User: My target is the Clp R domain of the chaperone ClpB from Enterococcus faecalis: IEKMTTTLQEAIAEAQKVAVTRQHQEIDIAHLWKIFLQPNHFGRNFYTDAGLDVDAFEREVDNALDEYPSVAGGNVQYGQNLSQNLFHLLQEADSLREEFQDEFLSTEIVLLALMKLKNYRLTKYLMQQGITEKELRKNIEEMRGG

My starting design is this nanobody: EVQLVESGGGLVQPGGSLRLSCAASGFTSGYALIGWFRQAPGQEREFVALIDLTSGSTDYSDSARGRFTISRDNAKNTVYLQMNSLKPEDTGVYFCAAIRLLSAALLDWRNYWGQGTQVTVSS

Modelled complex:
Amino acid sequence: IEKMTTTLQEAIAEAQKVAVTRQHQEIDIAHLWKIFLQPNHFGRNFYTDAGLDVDAFEREVDNALDEYPSVAGGNVQYGQNLSQNLFHLLQEADSLREEFQDEFLSTEIVLLALMKLKNYRLTKYLMQQGITEKELRKNIEEMRGG
Amino acid sequence: EVQLVESGGGLVQPGGSLRLSCAASGFTSGYALIGWFRQAPGQEREFVALIDLTSGSTDYSDSARGRFTISRDNAKNTVYLQMNSLKPEDTGVYFCAAIRLLSAALLDWRNYWGQGTQVTVSS
């Protein structure tokens, strides 16, 4: 977290609250993407600029959250751990951060990193909609002025 | 060590109101999420309401939204759950929980739970 932007740290904290309110033990990629796709968040513009129907994508994220198991009990710990998928995503994102020579891990690099997880359901959805890693990478480079 | 004590439960008729209190002591920094959960007889514990003490934001279960209000007392380490328009299905033991916001390390931190306070809604 000392290597993450404040904006990304806040998004992860908000994703934690989603897990708590839904009684999920782990924070998964879908929890974080729910935050990224909120109104006024960068993620909505990022995907809109790539040509995605973002309202439809948000419904896919909601479906993933609805399918994640809720757990009840007196000693259950909600939102206290990252899922294996989210941990893997953040590892890929850190590798991309180094490739882009960024000091801090940013939201756009995490968004790009999702495309590295080719077997994950949200990645497959994006690829079916015609979104490619190459195009997202190009958009990030253009956003940063080259 | 964080300690949580719930109070304010009792017997009430349908349509009535109760205010539950969650008094907190022994806090270390980072335990800024306070939640209420409930457990009806023969049922699993379920989420009711959440407040983030750093931002003031709140969230509610569908069954609580519009009838219950979570709030805090700025002068005391106390979080309240105001429960209005109570129904028999609100009967159960209500627990408060203190939950640590994730830090940069995103490590395992224990939630703290109170012992619970009984709410019974019956005619």

How does it sit on the target?

Advisor: The structures and binding effects here are all computed, not measured. Residues are numbered sequentially along each chain, not by an antibody scheme.

The nanobody covers a target helix and neighbouring loops. Its L33, L50, D52 and I99 lie along the helix around target K17, V20 and T21, while CDR3 reaches target I1, Q16 and Q77. The framework also contributes, with F37, F47 and W113 gathered around target Q23 and Y78.

User: In CDR3, L101 only grazes target Q16 and K17, and A104 rests on target I1. What would you expect L101Y/A104L to do to binding?

Advisor: Probably strengthen it, so this mutant becomes the template. Y101 lies against target A13, and L104 meets target M4 and L82. The larger side chains may bury more nonpolar surface, though this pair doesn't separate their contributions.

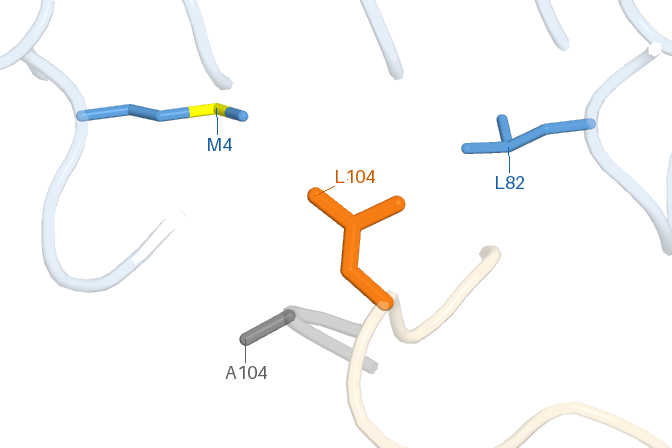
A104L is shown with the old binder overlaid on the new pose, the old side chain gray, the new one orange, and target M4 and L82 blue. Dashes in these pictures mark polar contacts in a single prediction; some don't hold up in repeat predictions, and the text doesn't count them.

User: The backbone of CDR3's R100 hydrogen-bonds to target Q16 and Q80. Is R100Q worth pursuing?

Advisor: Yes, it is predicted to bind far better, and it joins the template. Q100 makes no lasting contact itself, but the pose shifts. Y101 leaves target A13 and hydrogen-bonds to target Q16, I99 moves from target V20 to Q16, and F37 picks up V20. The benefit seems indirect, perhaps because the loop settles differently without the long, charged arginine.

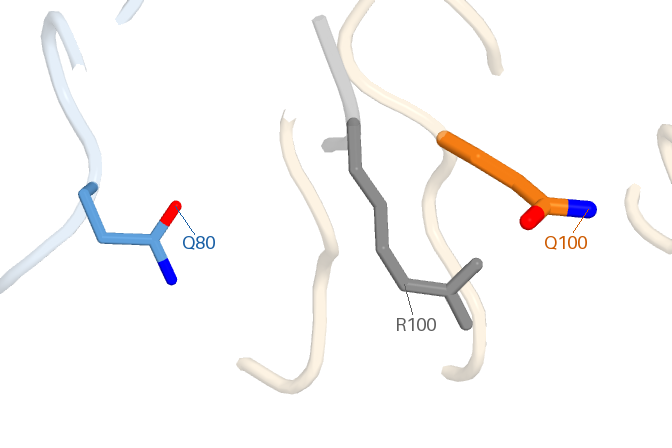
R100Q is shown with target Q80.

User: L33 in CDR1 touches target K17, and D52 in CDR2 forms a salt bridge with that lysine, close to target E14. Does L33W/D52Q make a better or a worse binder?

Advisor: A far worse one, by prediction. No reliable pose emerges, so there are no contacts to explain it. Losing the salt bridge and crowding the helix with tryptophan are both possibilities.

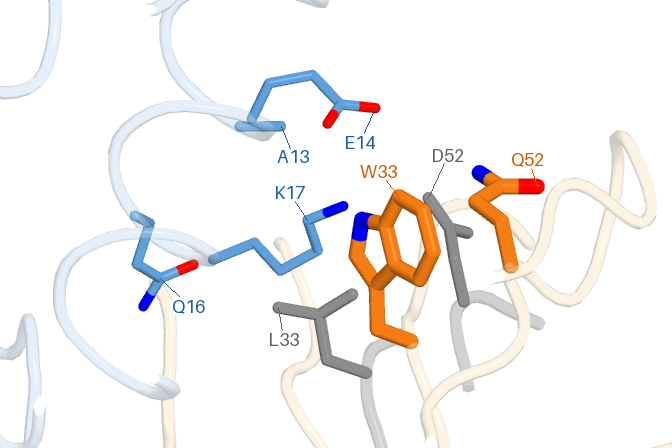
L33W/D52Q is shown with target A13, E14, Q16 and K17.

User: D52 pairs with target K17, while CDR3's N111 hydrogen-bonds to target Q77, Q80 and the Y78 backbone. Does D52E/N111Q hurt binding?

Advisor: Yes, predicted binding falls sharply. Q111 still touches target Q77 but keeps only the bond to Y78, and E52 has no stable partner. Glutamate preserves the charge, so its extra length may be what spoils the salt bridge, although neither substitution is isolated here.

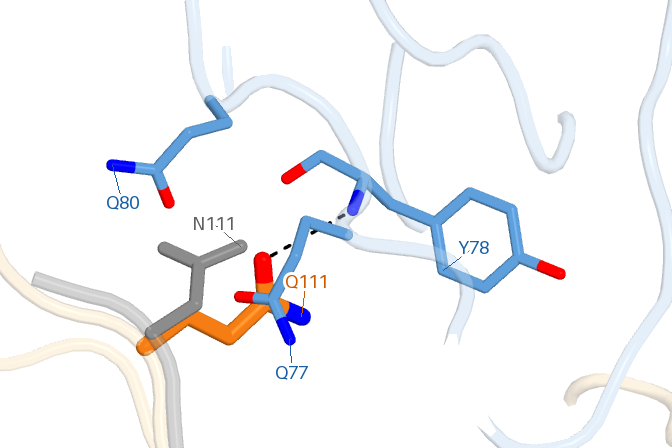
N111Q is shown with target Q77, Y78 and Q80.

User: L104 now sits on target Q9 and A13, and N111 bonds to the target loop from Q77 to Q80. What should L104H/N111H do to binding?

Advisor: Probably weaken it greatly. H104 hydrogen-bonds to target Q9 but leaves A13, while H111 keeps the bonds to target Y78 and Q80. F37 and I99 lose packing too. A polar ring may be a poor replacement for leucine against alanine's methyl group, but H111 could share the blame.

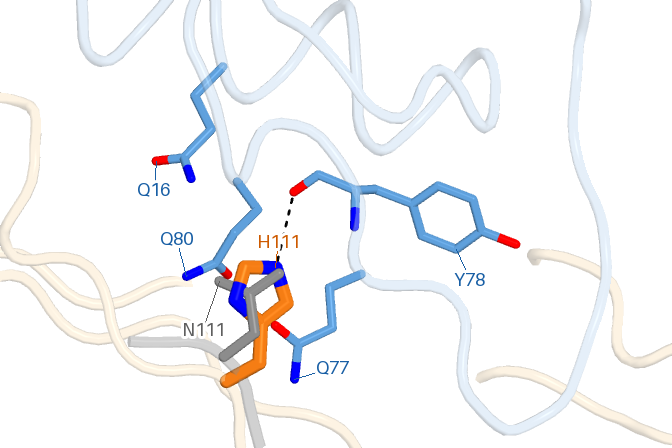
N111H is shown with target Q16, Q77, Y78 and Q80.

User: R110 in CDR3 just brushes target Q80. Is R110K worth taking further?

Advisor: Not for binding, which is predicted to be about the same, so the template keeps arginine. K110 brushes the same glutamine. A few contacts change elsewhere, but exchanging positive residues at the interface's edge apparently matters little.

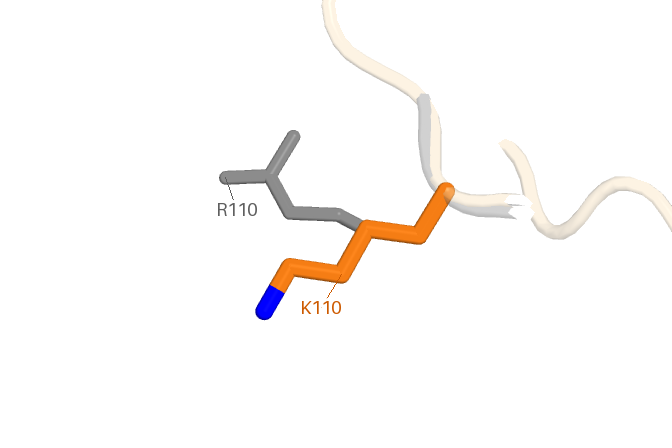
R110K is shown with no target residue near enough to draw.

User: I99 and Y101 in CDR3 both lean on target Q16, and Y101 hydrogen-bonds to it. Is the binder better or worse with I99Y/Y101M?

Advisor: Much worse in the predictions. Y99 lies on target V20 instead, M101 finds no consistent contact, and binder W109 loses its bond to the backbone of target G79. Methionine has neither tyrosine's ring nor its hydroxyl, so a lost hold on Q16 is a plausible cause, as is added bulk at 99.

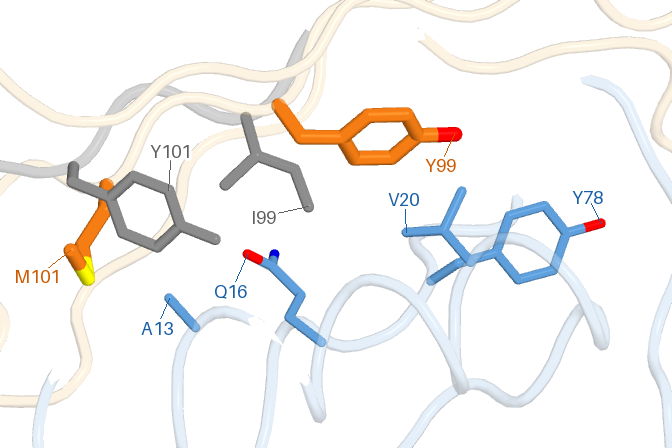
I99Y/Y101M is shown with target A13, Q16, V20 and Y78.

User: Y101L/L104A restores two starting residues where the template touches target Q16, Q9 and A13. Does that hurt?

Advisor: Yes, modelled binding is far weaker. L101 disengages, and A104 makes a backbone-to-backbone hydrogen bond with target I1 in place of the helix packing. Q100 is still present, so it seems unable to sustain the interface by itself.

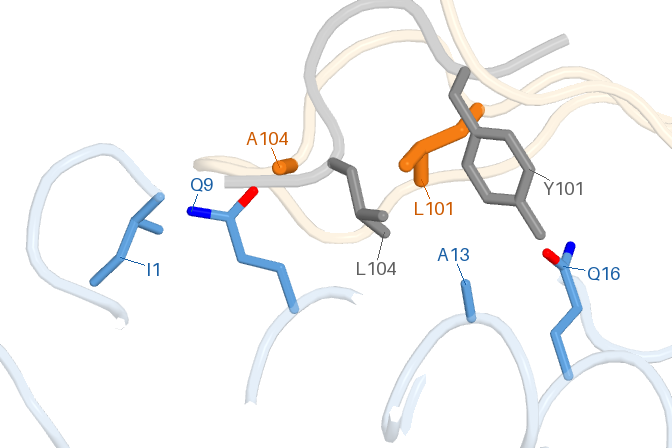
Y101L/L104A is shown with target I1, Q9, A13 and Q16.

User: D52 bridges to target K17, and CDR3's L107 nestles against target M4 and I12. What effect do you expect from D52R/L107E?

Advisor: Weaker predicted binding. The nanobody adopts a different pose, where R52 forms a salt bridge with target E26, touches N81 and bonds to the L82 backbone. E107 holds nothing steadily. In the template's pose, arginine would face a lysine and glutamate a hydrophobic patch, so either could drive the move.

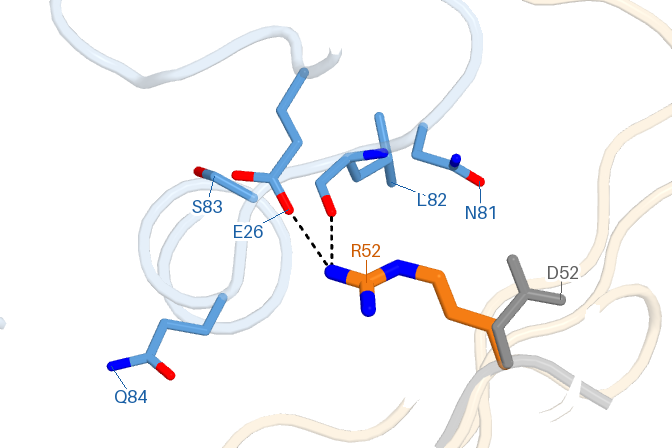
D52R is shown with target E26, N81, L82, S83 and Q84, the old binder overlaid on the new pose.

User: S57 in CDR2 hydrogen-bonds to target K17, and L104 covers target Q9 and A13. Is S57W/L104H worth pursuing?

Advisor: No, it is expected to bind far worse. Its placement is too uncertain to read contacts from. Tryptophan removes a small hydrogen-bonding group and histidine makes 104 more polar, and either might be costly.

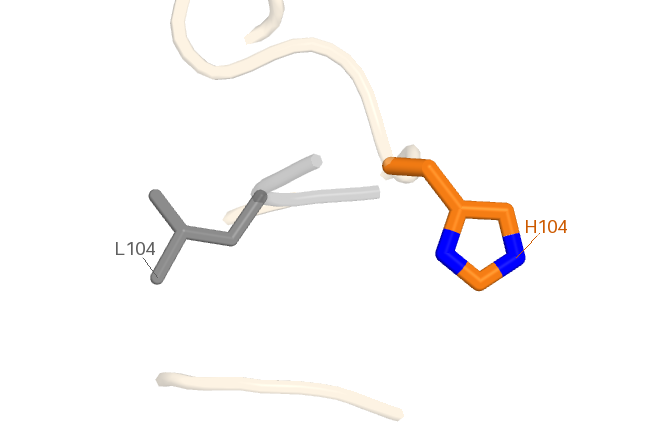
L104H is shown with the old binder overlaid on the new pose and no target residue near enough to draw.

User: Y101 bonds to target Q16, whereas R110 hardly reaches target Q80. Does Y101I/R110L give a better or a worse binder?

Advisor: A much worse one, as computed, and without a dependable pose. Tyrosine has more contact to lose, making its removal the likelier cause, but the lost charge at 110 could also matter.

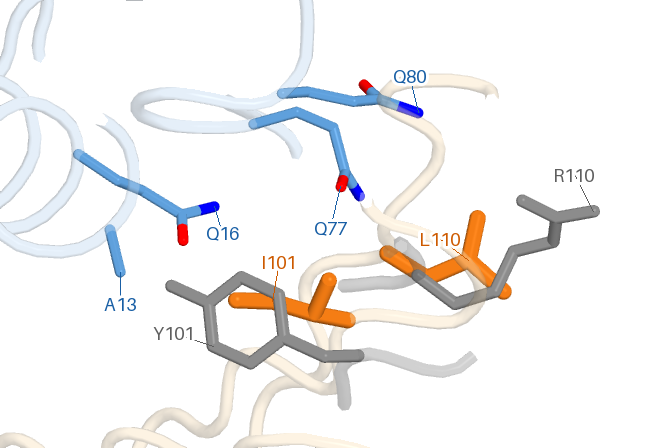
Y101I/R110L is shown with target A13, Q16, Q77 and Q80.

User: Does L104A alone hurt, trimming the side chain that lies on target Q9 and A13?

Advisor: Yes, it severely weakens predicted binding and leaves no trustworthy pose. This single substitution shows that the template depends on L104, probably because a methyl group cannot span the gap to the helix as leucine does.

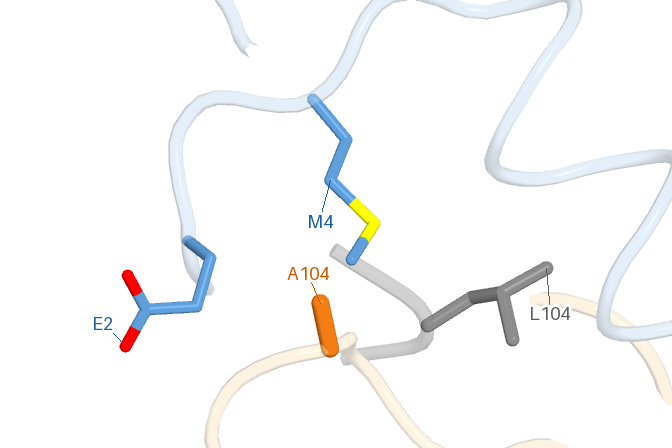
L104A is shown with target E2 and M4, the old binder overlaid on the new pose.

User: What would L104Q do, putting a polar side chain at that same contact with target Q9 and A13?

Advisor: It is expected to weaken binding greatly. Q104 turns to the target's N-terminus and hydrogen-bonds to the backbone of I1, E2 and K3, while binder F37 loses target V20 and Q23. Bonds to a presumably flexible chain end seem a poor exchange for packing on the helix.

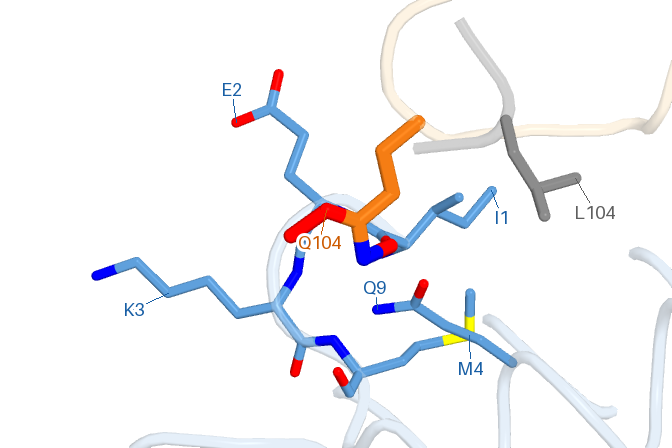
L104Q is shown with target I1, E2, K3, M4 and Q9, the old binder overlaid on the new pose.

User: Q100 has no persistent target contact, and R110 skims target Q80. Is Q100E/R110K worth keeping?

Advisor: No, its predicted binding is worse. Neither new residue engages the target steadily, and Y101 gains target A13, so the contacts don't explain the decline. Since R110K alone changes little, suspicion falls on the negative charge at 100.

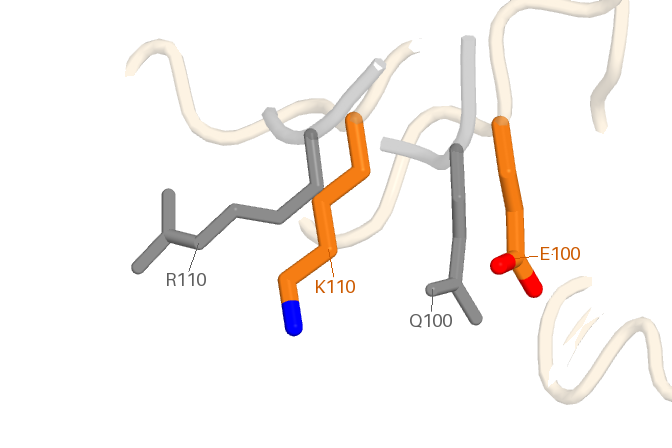
Q100E/R110K is shown with no target residue near enough to draw.

User: Y101 holds target Q16, and L104 meets target Q9 and A13. Is Y101L/L104I better or worse?

Advisor: Far worse by prediction, with no well-defined pose. Isoleucine keeps 104 hydrophobic but branches closer to the backbone. Whether that matters is unclear, because the tyrosine disappears at the same time.

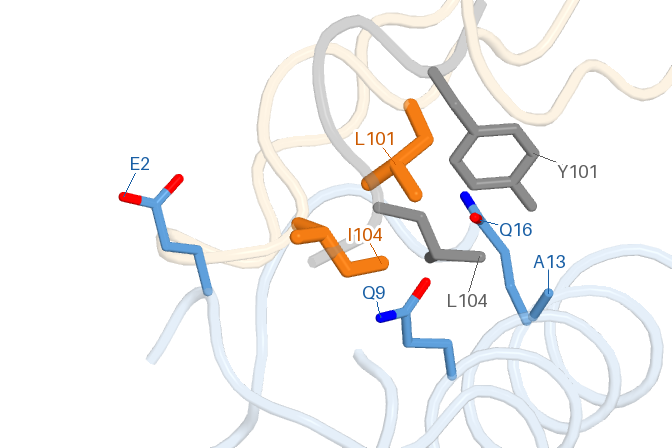
Y101L/L104I is shown with target E2, Q9, A13 and Q16.

User: Does Y101L hurt by itself, replacing the tyrosine that packs and bonds with target Q16?

Advisor: Yes, computed binding drops steeply. L101 makes no lasting contact, and binder L104 and L107 lose target A13 and I12, respectively. Binder Y31 gains target Q9 and E10 without making up the loss. The ring and hydroxyl at 101 probably help hold the rest of CDR3 against the helix.

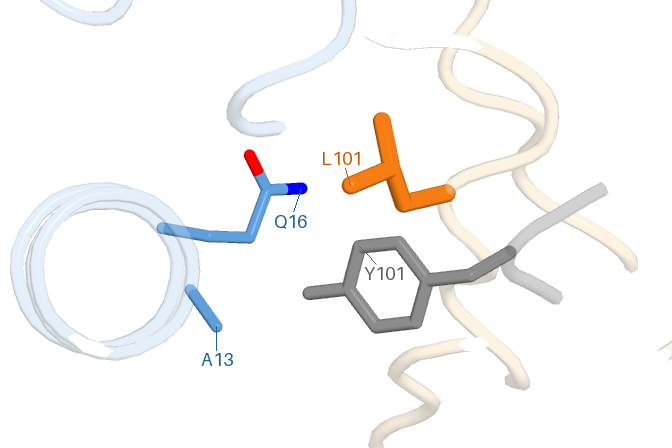
Y101L is shown with target A13 and Q16.

User: In the template, CDR1's Y31 has no regular target partner, and N111 bonds to target Q77, Q80 and the Y78 backbone. What do you expect Y31R/N111Q to do to binding?

Advisor: Probably strengthen it, and both substitutions enter the template. R31 rests on target A13 and forms a salt bridge with E14, despite the like charge of K17 nearby. Q111 keeps the bonds to target Y78 and Q80 and packs against Q77 and Y78, while Y101 regains target A13.

The new salt bridge is a plausible reason, though neither substitution appears alone. N111Q is tolerated here, which points toward D52E as the liability in D52E/N111Q.

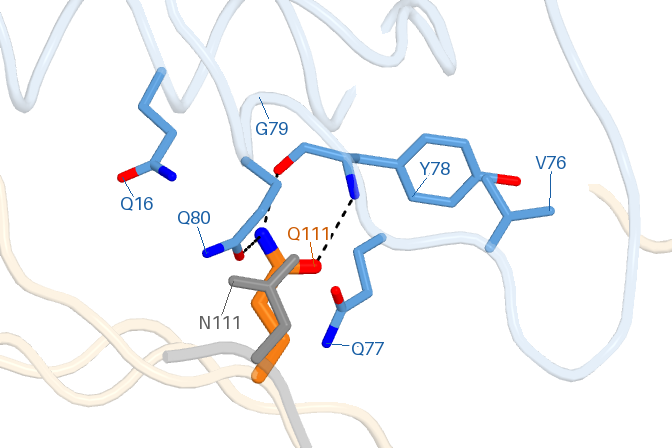
N111Q is shown with target Q16, V76, Q77, Y78, G79 and Q80.

User: Which design is best overall?

Advisor: Y31R/R100Q/L101Y/A104L/N111Q, which is predicted to bind far better than the starting design, with a confidently modelled interface. Its sequence is: EVQLVESGGGLVQPGGSLRLSCAASGFTSGRALIGWFRQAPGQEREFVALIDLTSGSTDYSDSARGRFTISRDNAKNTVYLQMNSLKPEDTGVYFCAAIQYLSLALLDWRQYWGQGTQVTVSS

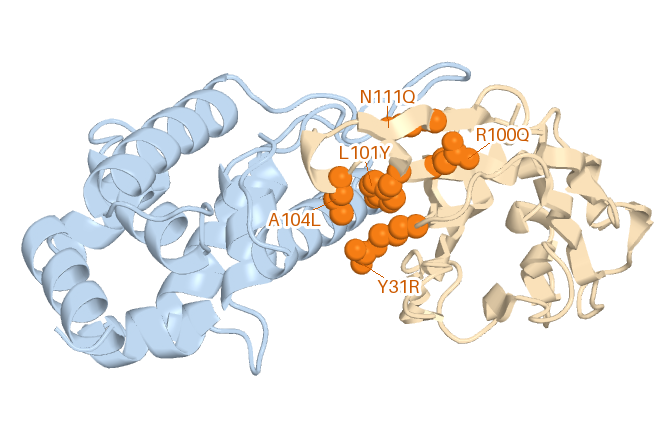
The whole final complex is shown with the target pale blue, the binder pale orange, and side chains that differ from the start as orange spheres.

User: What does this target want from a binder?

Advisor: The predictions favor a CDR3 fitted closely to the target helix. The clearest preferences are tyrosine at 101, packing and hydrogen-bonding at target Q16, and leucine at 104, covering target Q9 and A13. Neutral glutamine is favored at 100, apparently for its influence on the pose.

With less direct evidence, they favor complementary charges along that helix: arginine at 31 for target E14, and a short aspartate at 52 for target K17, supported by binder S57. Hydrophobic L107 and W109 cover target I12, while W109, an amide at 111 and W113 hydrogen-bond to the backbone of the target loop from V76 to Q80. The framework aromatics F37 and F47 cover target V20, T21 and Q23, though no mutant probes them.

The predictions argue against aliphatic replacements at 101, small or polar residues at 104, and charge at 100. Mutants that alter D52, add bulk at 33, 57 or 99, or put a charge at 107 also fare poorly, but those warnings rest on paired substitutions.